User: How does this 65-residue minibinder sit on its target, DNA-directed RNA polymerase II subunit RPB7 from environmental samples?

Target: MYIMDDLFQTQFISEKIKVAYNRLGKDMESYFKSYVESHIEGKCRNEGYIRIGSSKVFHYSSGLLQGSDVYFTVIFEVQCCTPYEDMTLTCIVKNINKIGIRCIIQEDENPMNVFISSEHNSQLEMDKYKEGDSVQVKVLGHRYELNDTFISIIAEII

Starting design: MAFTPEELEEIRKNFKSLRDYLNHLWEQAVIFYGEEKGFDPEEIARMLRRYRRRLEEEEEERRRR

Folding the sequences together gives this model.
Amino acid sequence: MYIMDDLFQTQFISEKIKVAYNRLGKDMESYFKSYVESHIEGKCRNEGYIRIGSSKVFHYSSGLLQGSDVYFTVIFEVQCCTPYEDMTLTCIVKNINKIGIRCIIQEDENPMNVFISSEHNSQLEMDKYKEGDSVQVKVLGHRYELNDTFISIIAEII
Amino acid sequence: MAFTPEELEEIRKNFKSLRDYLNHLWEQAVIFYGEEKGFDPEEIARMLRRYRRRLEEEEEERRRR
């Protein structure tokens, strides 16, 4: 956990949230807090992976009535993991076969799945790695889509 | 820099670009995950075709800018 905090940075994200007119009430902040926890946290969006439990309601607009619904622009403060090329990660080996190695960042709420190609790392002795080993890797590329529950990484062992 | 000039020259022997090489590594990841899940070769081939189609769409979108 302590090491994984370096992967997350504070970001502010904006969300347009529809609220049914009959759900309006005094405690809209609590409504928006529940919204971010269930629809945004633990998933990827354009900014990267959003850490579960990290969100705060920073600001919300006045409501804009459209039909039977009221729309709010809400700004959340979140902890976000955003990968970049040449980023160095410390990760734990989970799966090994002749094609390569899969690593994770942590067992609980893993933000990244890291694949290491045996072809790309051809000078390494693949048989000396085992599940549970800690390795340092350099990110070669990353991919994620909206609502993925982790970032996909290809990397090389350094 | 992610790759040395020597590494880039070696990659160019078999791949049109660094991007094509990285896509090759991504395809290996697809195969890896399919095998780890016990998918048969037909399922893995379908996953590869889907990924290749998505990569082609991403390349086409990038060129339209």

Advisor: Its second helix lies across the target's strands, with binder W26 and F32 making broad contacts. Its N-terminal loop reaches target D86 and K138, and its third helix pairs charges with target R143 and E145. All structures and changes in binding here are computed, not measured.

User: Binder A2 hydrogen-bonds through its backbone to target D86 and K138, and binder I31 touches target I99. Do A2Q and I31V weaken binding?

Advisor: Yes, they are predicted to. Both positions keep their partners, though binder Q28 stops packing against target E119. The contacts leave the cause unclear.

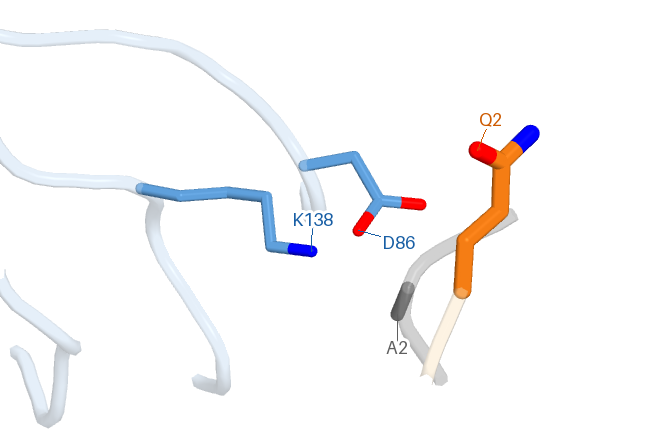
A2Q beside target D86 and K138, with the old side chain gray, the new one orange and target residues blue. Throughout, dashed lines are the polar contacts of just the one model drawn; only those that persist from model to model count as bonds in the text.

User: Binder Y21, Y33 and E36 meet target H120, R102 and the N95/N97 pair, respectively. Do Y21K, Y33K and E36I strengthen or weaken the complex?

Advisor: They weaken it in the model. Neither lysine finds a steady partner, isoleucine touches target N95 without hydrogen bonding, and the binder's N-terminal loop loosens. Losing the aromatic contacts may be the cost.

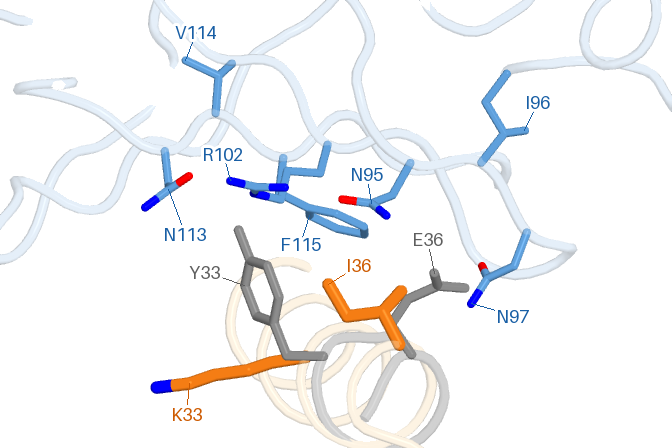
E36I and Y33K near target N95, N97 and R102.

User: Binder L22 and L25 rest against target I154, while binder F32 fills a patch around target G100 and F115. Predict the effect of L22I, L25S and F32L.

Advisor: Complex formation is predicted to be strongly disfavoured. No reliable placement emerges, perhaps because serine and the smaller leucine remove too much nonpolar surface.

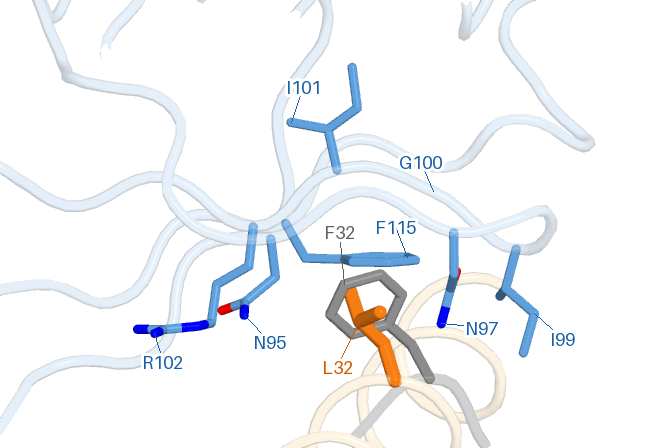
F32L among target I99, G100, R102 and F115.

User: Is the L25N, F32S, E35L variant a stronger binder? Binder L25 also touches target H120, and binder F32 and E35 share target I99.

Advisor: No, it is predicted to be far weaker, with no dependable pose. Small polar groups probably cannot replace the packing of leucine and phenylalanine.

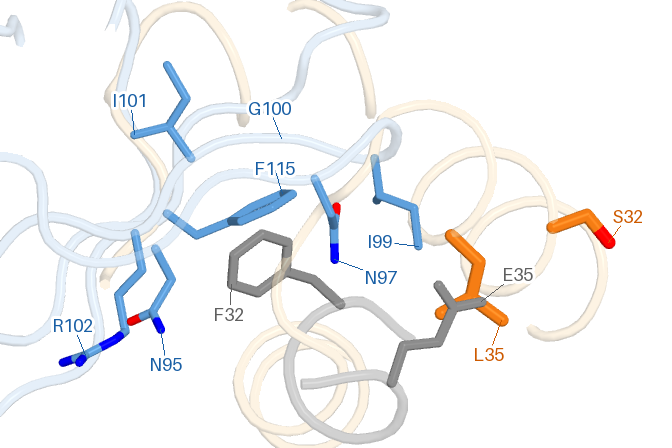
F32S and E35L, laid onto the earlier pose, near target I99 and F115.

User: F32Y and E35D alter those neighbours of target I99, and E58R replaces a salt bridge to target R143. Claim: this variant binds better. Agree or disagree?

Advisor: Disagree; predicted binding is much worse. Tyrosine hydrogen-bonds to the backbone of target N95, but binder D35 and R58 only graze the target, and binder Q28 loses its bonds to target S117 and E119. The added hydroxyl may displace the helix, and the charge reversal may also hurt.

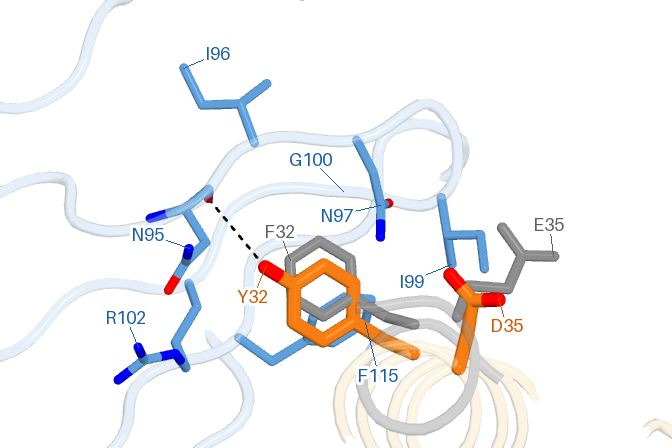
F32Y and E35D near target N95, N97 and I99.

User: Binder Y21 hydrogen-bonds to target H120, and binder L22 contacts target I154. Is Y21V with L22P favourable?

Advisor: No, it is predicted to be very unfavourable. The binder's position becomes uncertain. Proline lacks the backbone hydrogen a helix needs, so it plausibly distorts the main binding helix.

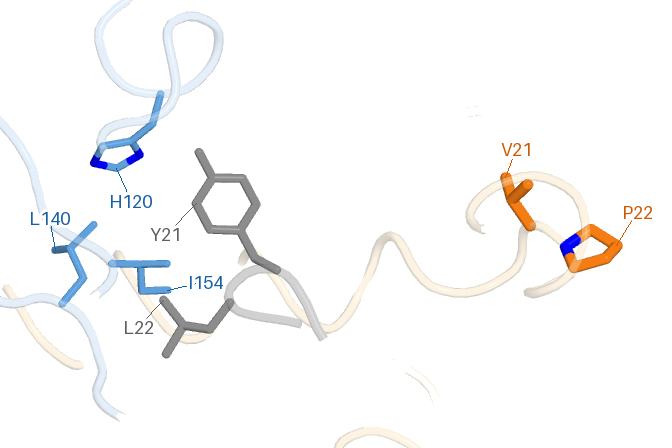
Y21V and L22P, laid onto the earlier pose, near target H120, L140 and I154.

User: Binder H24 bonds to target E119, binder W26 spans target G141 to R143 and S152 to I154, and binder E35 touches target I99. Do H24R, W26D and E35I weaken binding?

Advisor: Yes, severely, by prediction. No convincing complex forms. Putting a short, charged aspartate where a broad ring packs is a likely contributor.

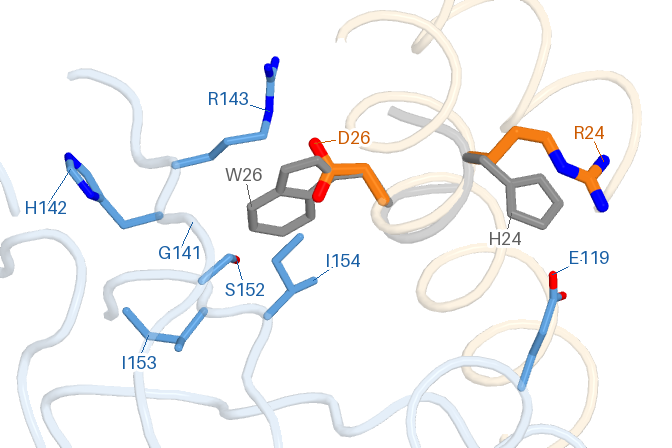
W26D and H24R, laid onto the earlier pose, near target E119, R143 and I154.

User: Binder Q28 hydrogen-bonds to target S117 and E119, as binder E36 does to target N95 and N97. Do Q28K and E36K strengthen or weaken the complex?

Advisor: They weaken the modelled complex. The binder sits differently, with its K28 unpartnered and its K36 reaching target E85 and I154. Glutamine's bonds may help hold the original alignment.

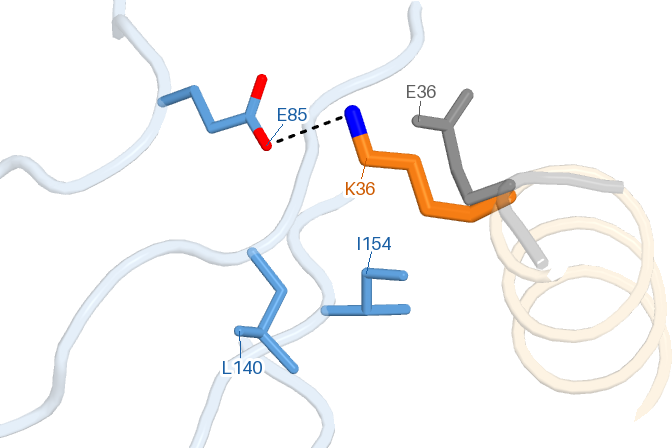
E36K near target E85, L140 and I154, with the old binder laid onto the new pose.

User: Binder I31 touches target I99, while binder L55 grazes target R143 and binder E58 pairs with it. What is predicted for I31E, L55W and E58K?

Advisor: Complex formation is predicted to be disfavoured. Binder E31 still reaches target I99, but binder W55 and K58 lack steady partners, and binder R54 loses target E145. Losing the third helix's salt bridges could explain it.

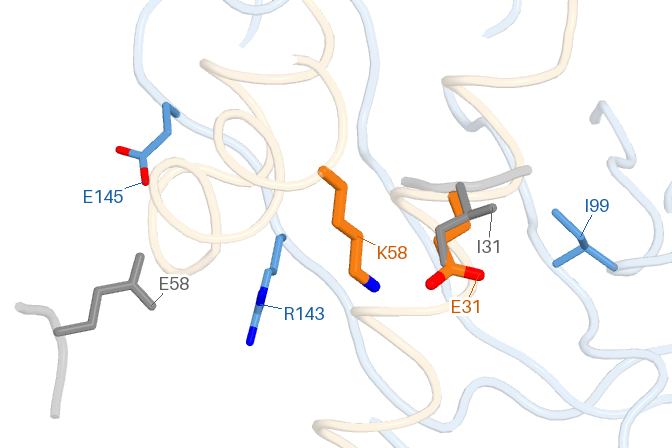
I31E and E58K with target I99, R143 and E145.

User: Is the A2H, Y33F, E58S variant stronger? The old residues meet target D86/K138, R102 and R143, respectively.

Advisor: No, its computed binding is far weaker. Histidine and phenylalanine keep those partners, but serine gives up the salt bridge and binder F3 leaves target L140. These changes do not fully explain so large a drop.

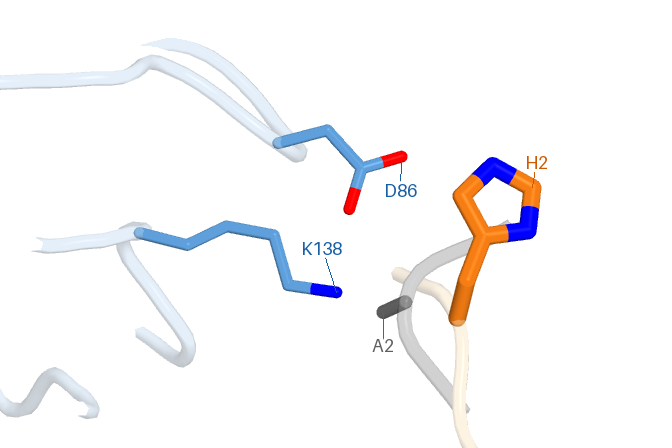
A2H beside target D86 and K138.

User: Binder E7 has no steady partner, binder W26 lies against target H142, R143 and their neighbours, and binder A29 touches target F115. Claim: E7Q, W26F and A29M improve binding. Agree or disagree?

Advisor: Agree, predicted binding is better, and this becomes the working design. Glutamine hydrogen-bonds to target E156, phenylalanine keeps much of tryptophan's patch, and methionine spans target F115, S152 and I154. The smaller ring may make room for methionine a helical turn away, though no edit is isolated.

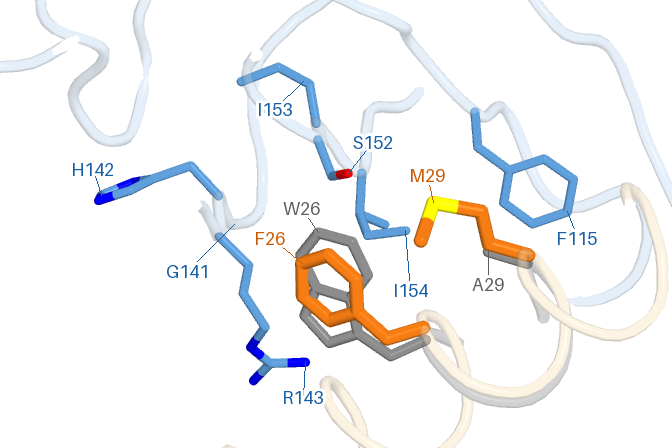
W26F and A29M against target F115, R143, S152 and I154.

User: Binder K16 makes no lasting target contact, and binder E36 bonds to target N95 and N97. Is K16G with E36I favourable?

Advisor: It is predicted to be neutral, and is not kept. Isoleucine rests against target N95 without those bonds, and binder Q7 loses target E156, suggesting these hydrogen bonds are dispensable.

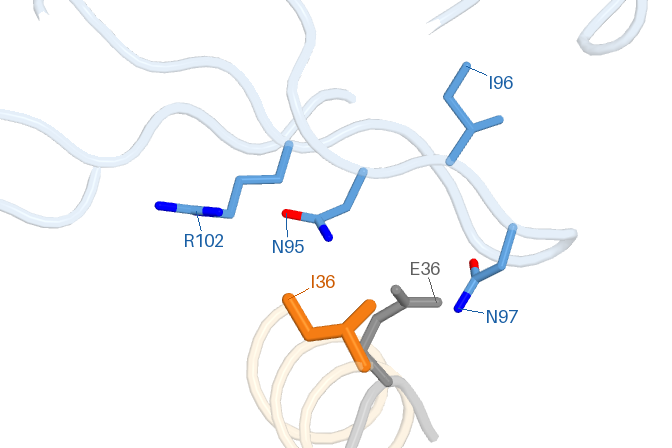
E36I near target N95, N97 and R102.

User: Binder M1 brushes target D86 and K138, which bond to binder A2's backbone. Do M1S and A2P weaken binding?

Advisor: No, they are predicted to strengthen it, and both join the working design. Serine just brushes target D86. Proline retains the backbone bond to target K138 and nestles against target E85, D86 and L140. Its ring probably adds packing while stiffening the loop, although serine may contribute.

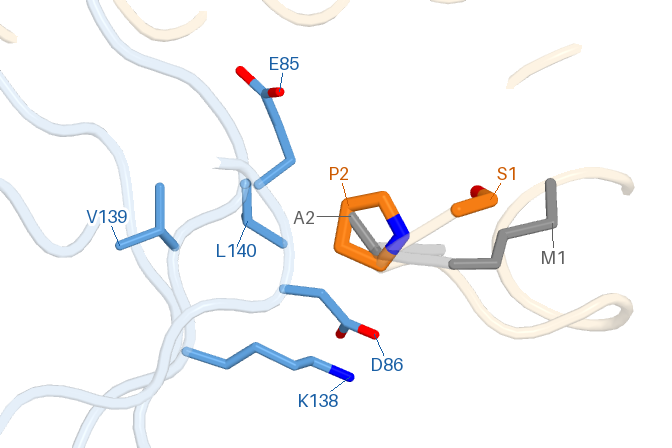
A2P and M1S beside target E85, D86, K138 and L140.

User: Binder F15 lacks a steady target contact, and binder R54 pairs with target E145. Do F15Y and R54K strengthen or weaken the complex?

Advisor: Neither, in the prediction, so the working design stands. Tyrosine skims target E119, and lysine preserves the salt bridge, suggesting either positive side chain serves.

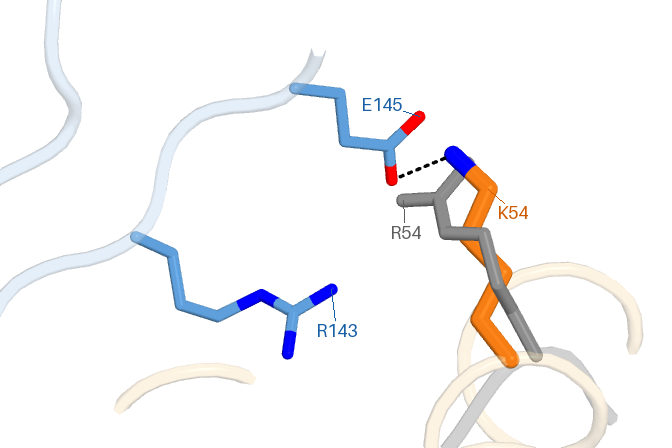
R54K near target R143 and E145.

User: Binder L25 contacts target H120 and I154, and binder F26 covers the patch around target H142. Predict the effect of L25F and F26M.

Advisor: Complex formation is expected to be strongly disfavoured. The model finds no trustworthy arrangement. A ring may crowd the leucine site, while flexible methionine may poorly replace a flat face.

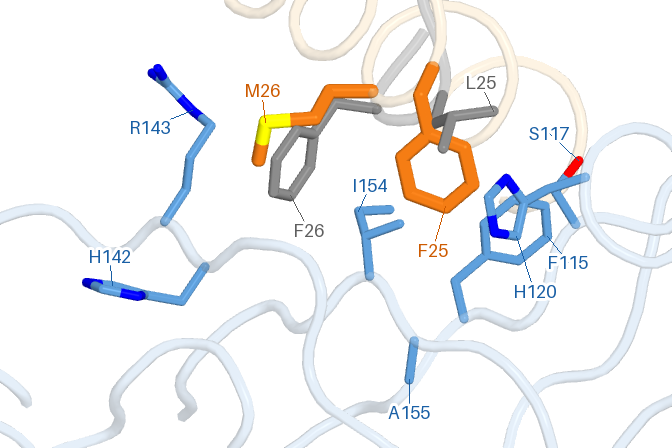
F26M and L25F, laid onto the earlier pose, near target H120, H142 and I154.

User: Binder L22 now touches target L140, and binder L25 and M29 share target I154. Is the L22Y, L25I, M29R variant stronger?

Advisor: No, it is predicted to be much weaker, and its placement is unresolved. Arginine could bury a charge against nonpolar surface, and the other edits may fit poorly.

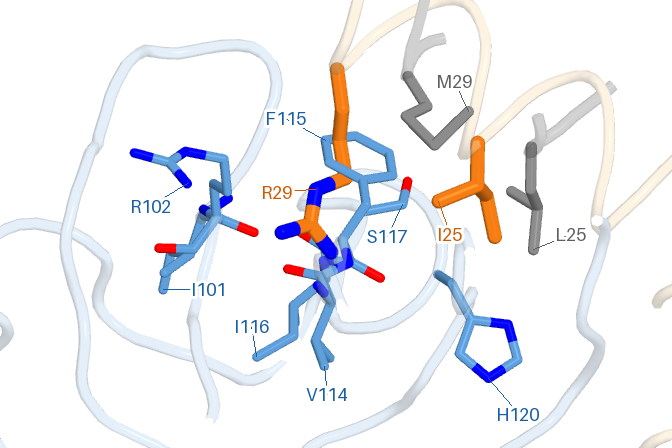
M29R and L25I, laid onto the earlier pose, near target R102, F115 and H120.

User: Binder F3 and L25 both lean on target H120, and binder I31 on target I99. Claim: F3Y, L25V and I31V beat the working design. Agree or disagree?

Advisor: Disagree; modelled binding is far worse. Tyrosine bonds to the backbone of target L140 and binder V25 meets target F115 and I154, but both lose target H120. Binder L22, M29 and Y33 also shed contacts, suggesting widespread loosening.

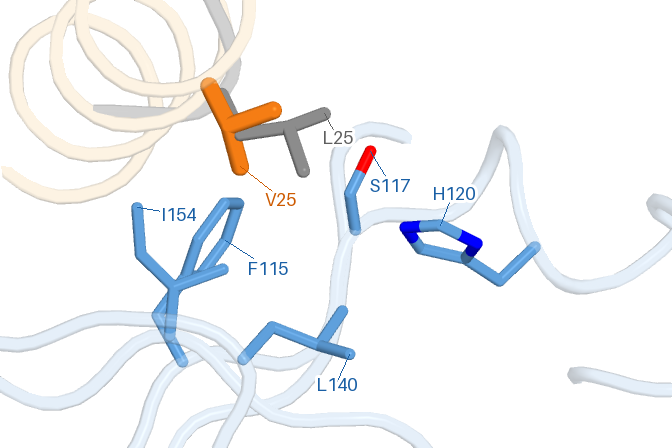
L25V among target F115, H120 and I154.

User: Binder L25 sits against target H120 and I154, and binder Q28 bonds to target S117 and E119. Is L25W with Q28M favourable?

Advisor: No, the prediction is strongly unfavourable, with no credible pose. Tryptophan is probably too bulky, and methionine cannot reproduce glutamine's hydrogen bonds.

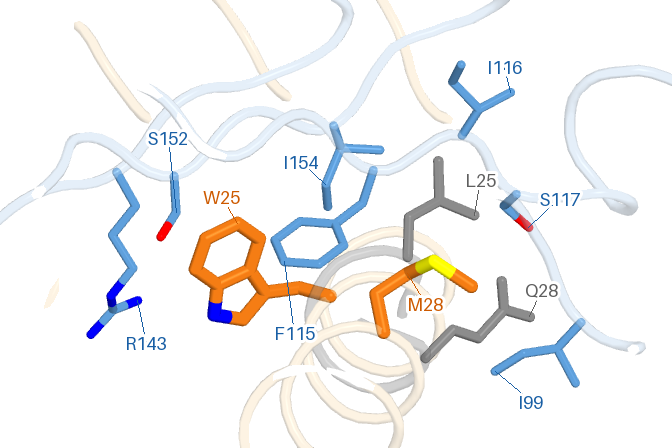
L25W and Q28M, laid onto the earlier pose, near target F115, S117 and I154.

User: Do L25M and L55F weaken binding? The first leucine bridges target H120 and I154; the second grazes target R143.

Advisor: Yes, predicted binding weakens. Methionine keeps target I154 but loses target H120, while phenylalanine still only grazes target R143. Binder N23 gains a bond there, but binder F3, L22 and Q28 lose contacts. Leucine's shape seems to matter beyond its hydrophobicity.

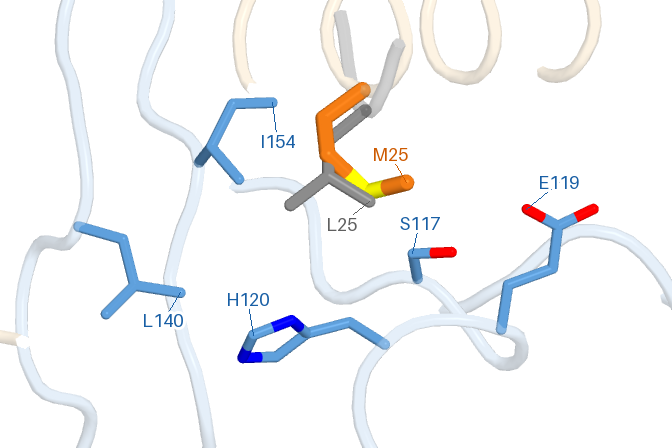
L25M near target S117, H120 and I154.

User: Which design is best overall?

Advisor: The working design carrying M1S, A2P, E7Q, W26F and A29M. It is predicted to bind far better than the start, with a confidently modelled interface.

Final design: SPFTPEQLEEIRKNFKSLRDYLNHLFEQMVIFYGEEKGFDPEEIARMLRRYRRRLEEEEEERRRR

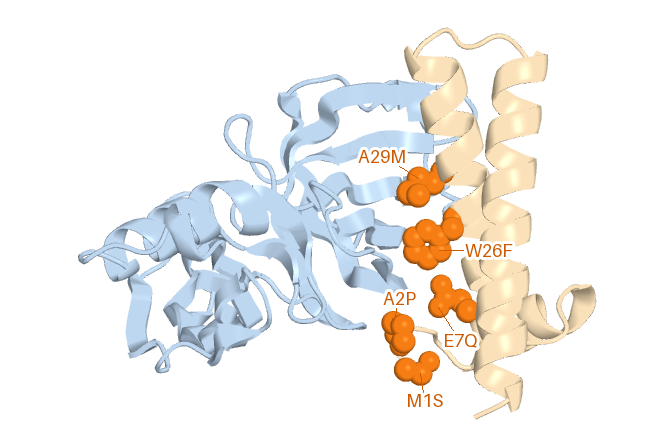
The final complex, with the target pale blue, the binder pale orange and side chains that differ from the start as orange spheres.

User: What does this target want from a binder?

Advisor: The predictions favour a closely fitted, nonpolar helix face: leucine at binder position 25 against target H120 and I154, phenylalanine at 26 with methionine at 29 over target S152 and I154, and phenylalanine at 32 beside target G100 and F115. Around it, they favour binder Q28 bonding to target S117 and E119, binder Y21 against target H120, binder P2 and F3 against target L140, and binder E58 opposite target R143. Binder position 54 accepts arginine or lysine, and 36 tolerates isoleucine.

They disfavour designs that put small polar or charged groups in the nonpolar core, insert proline into the binding helix, or replace binder L25, Q28, F32 or E58. Because the edits come in groups, each single-position preference remains an inference.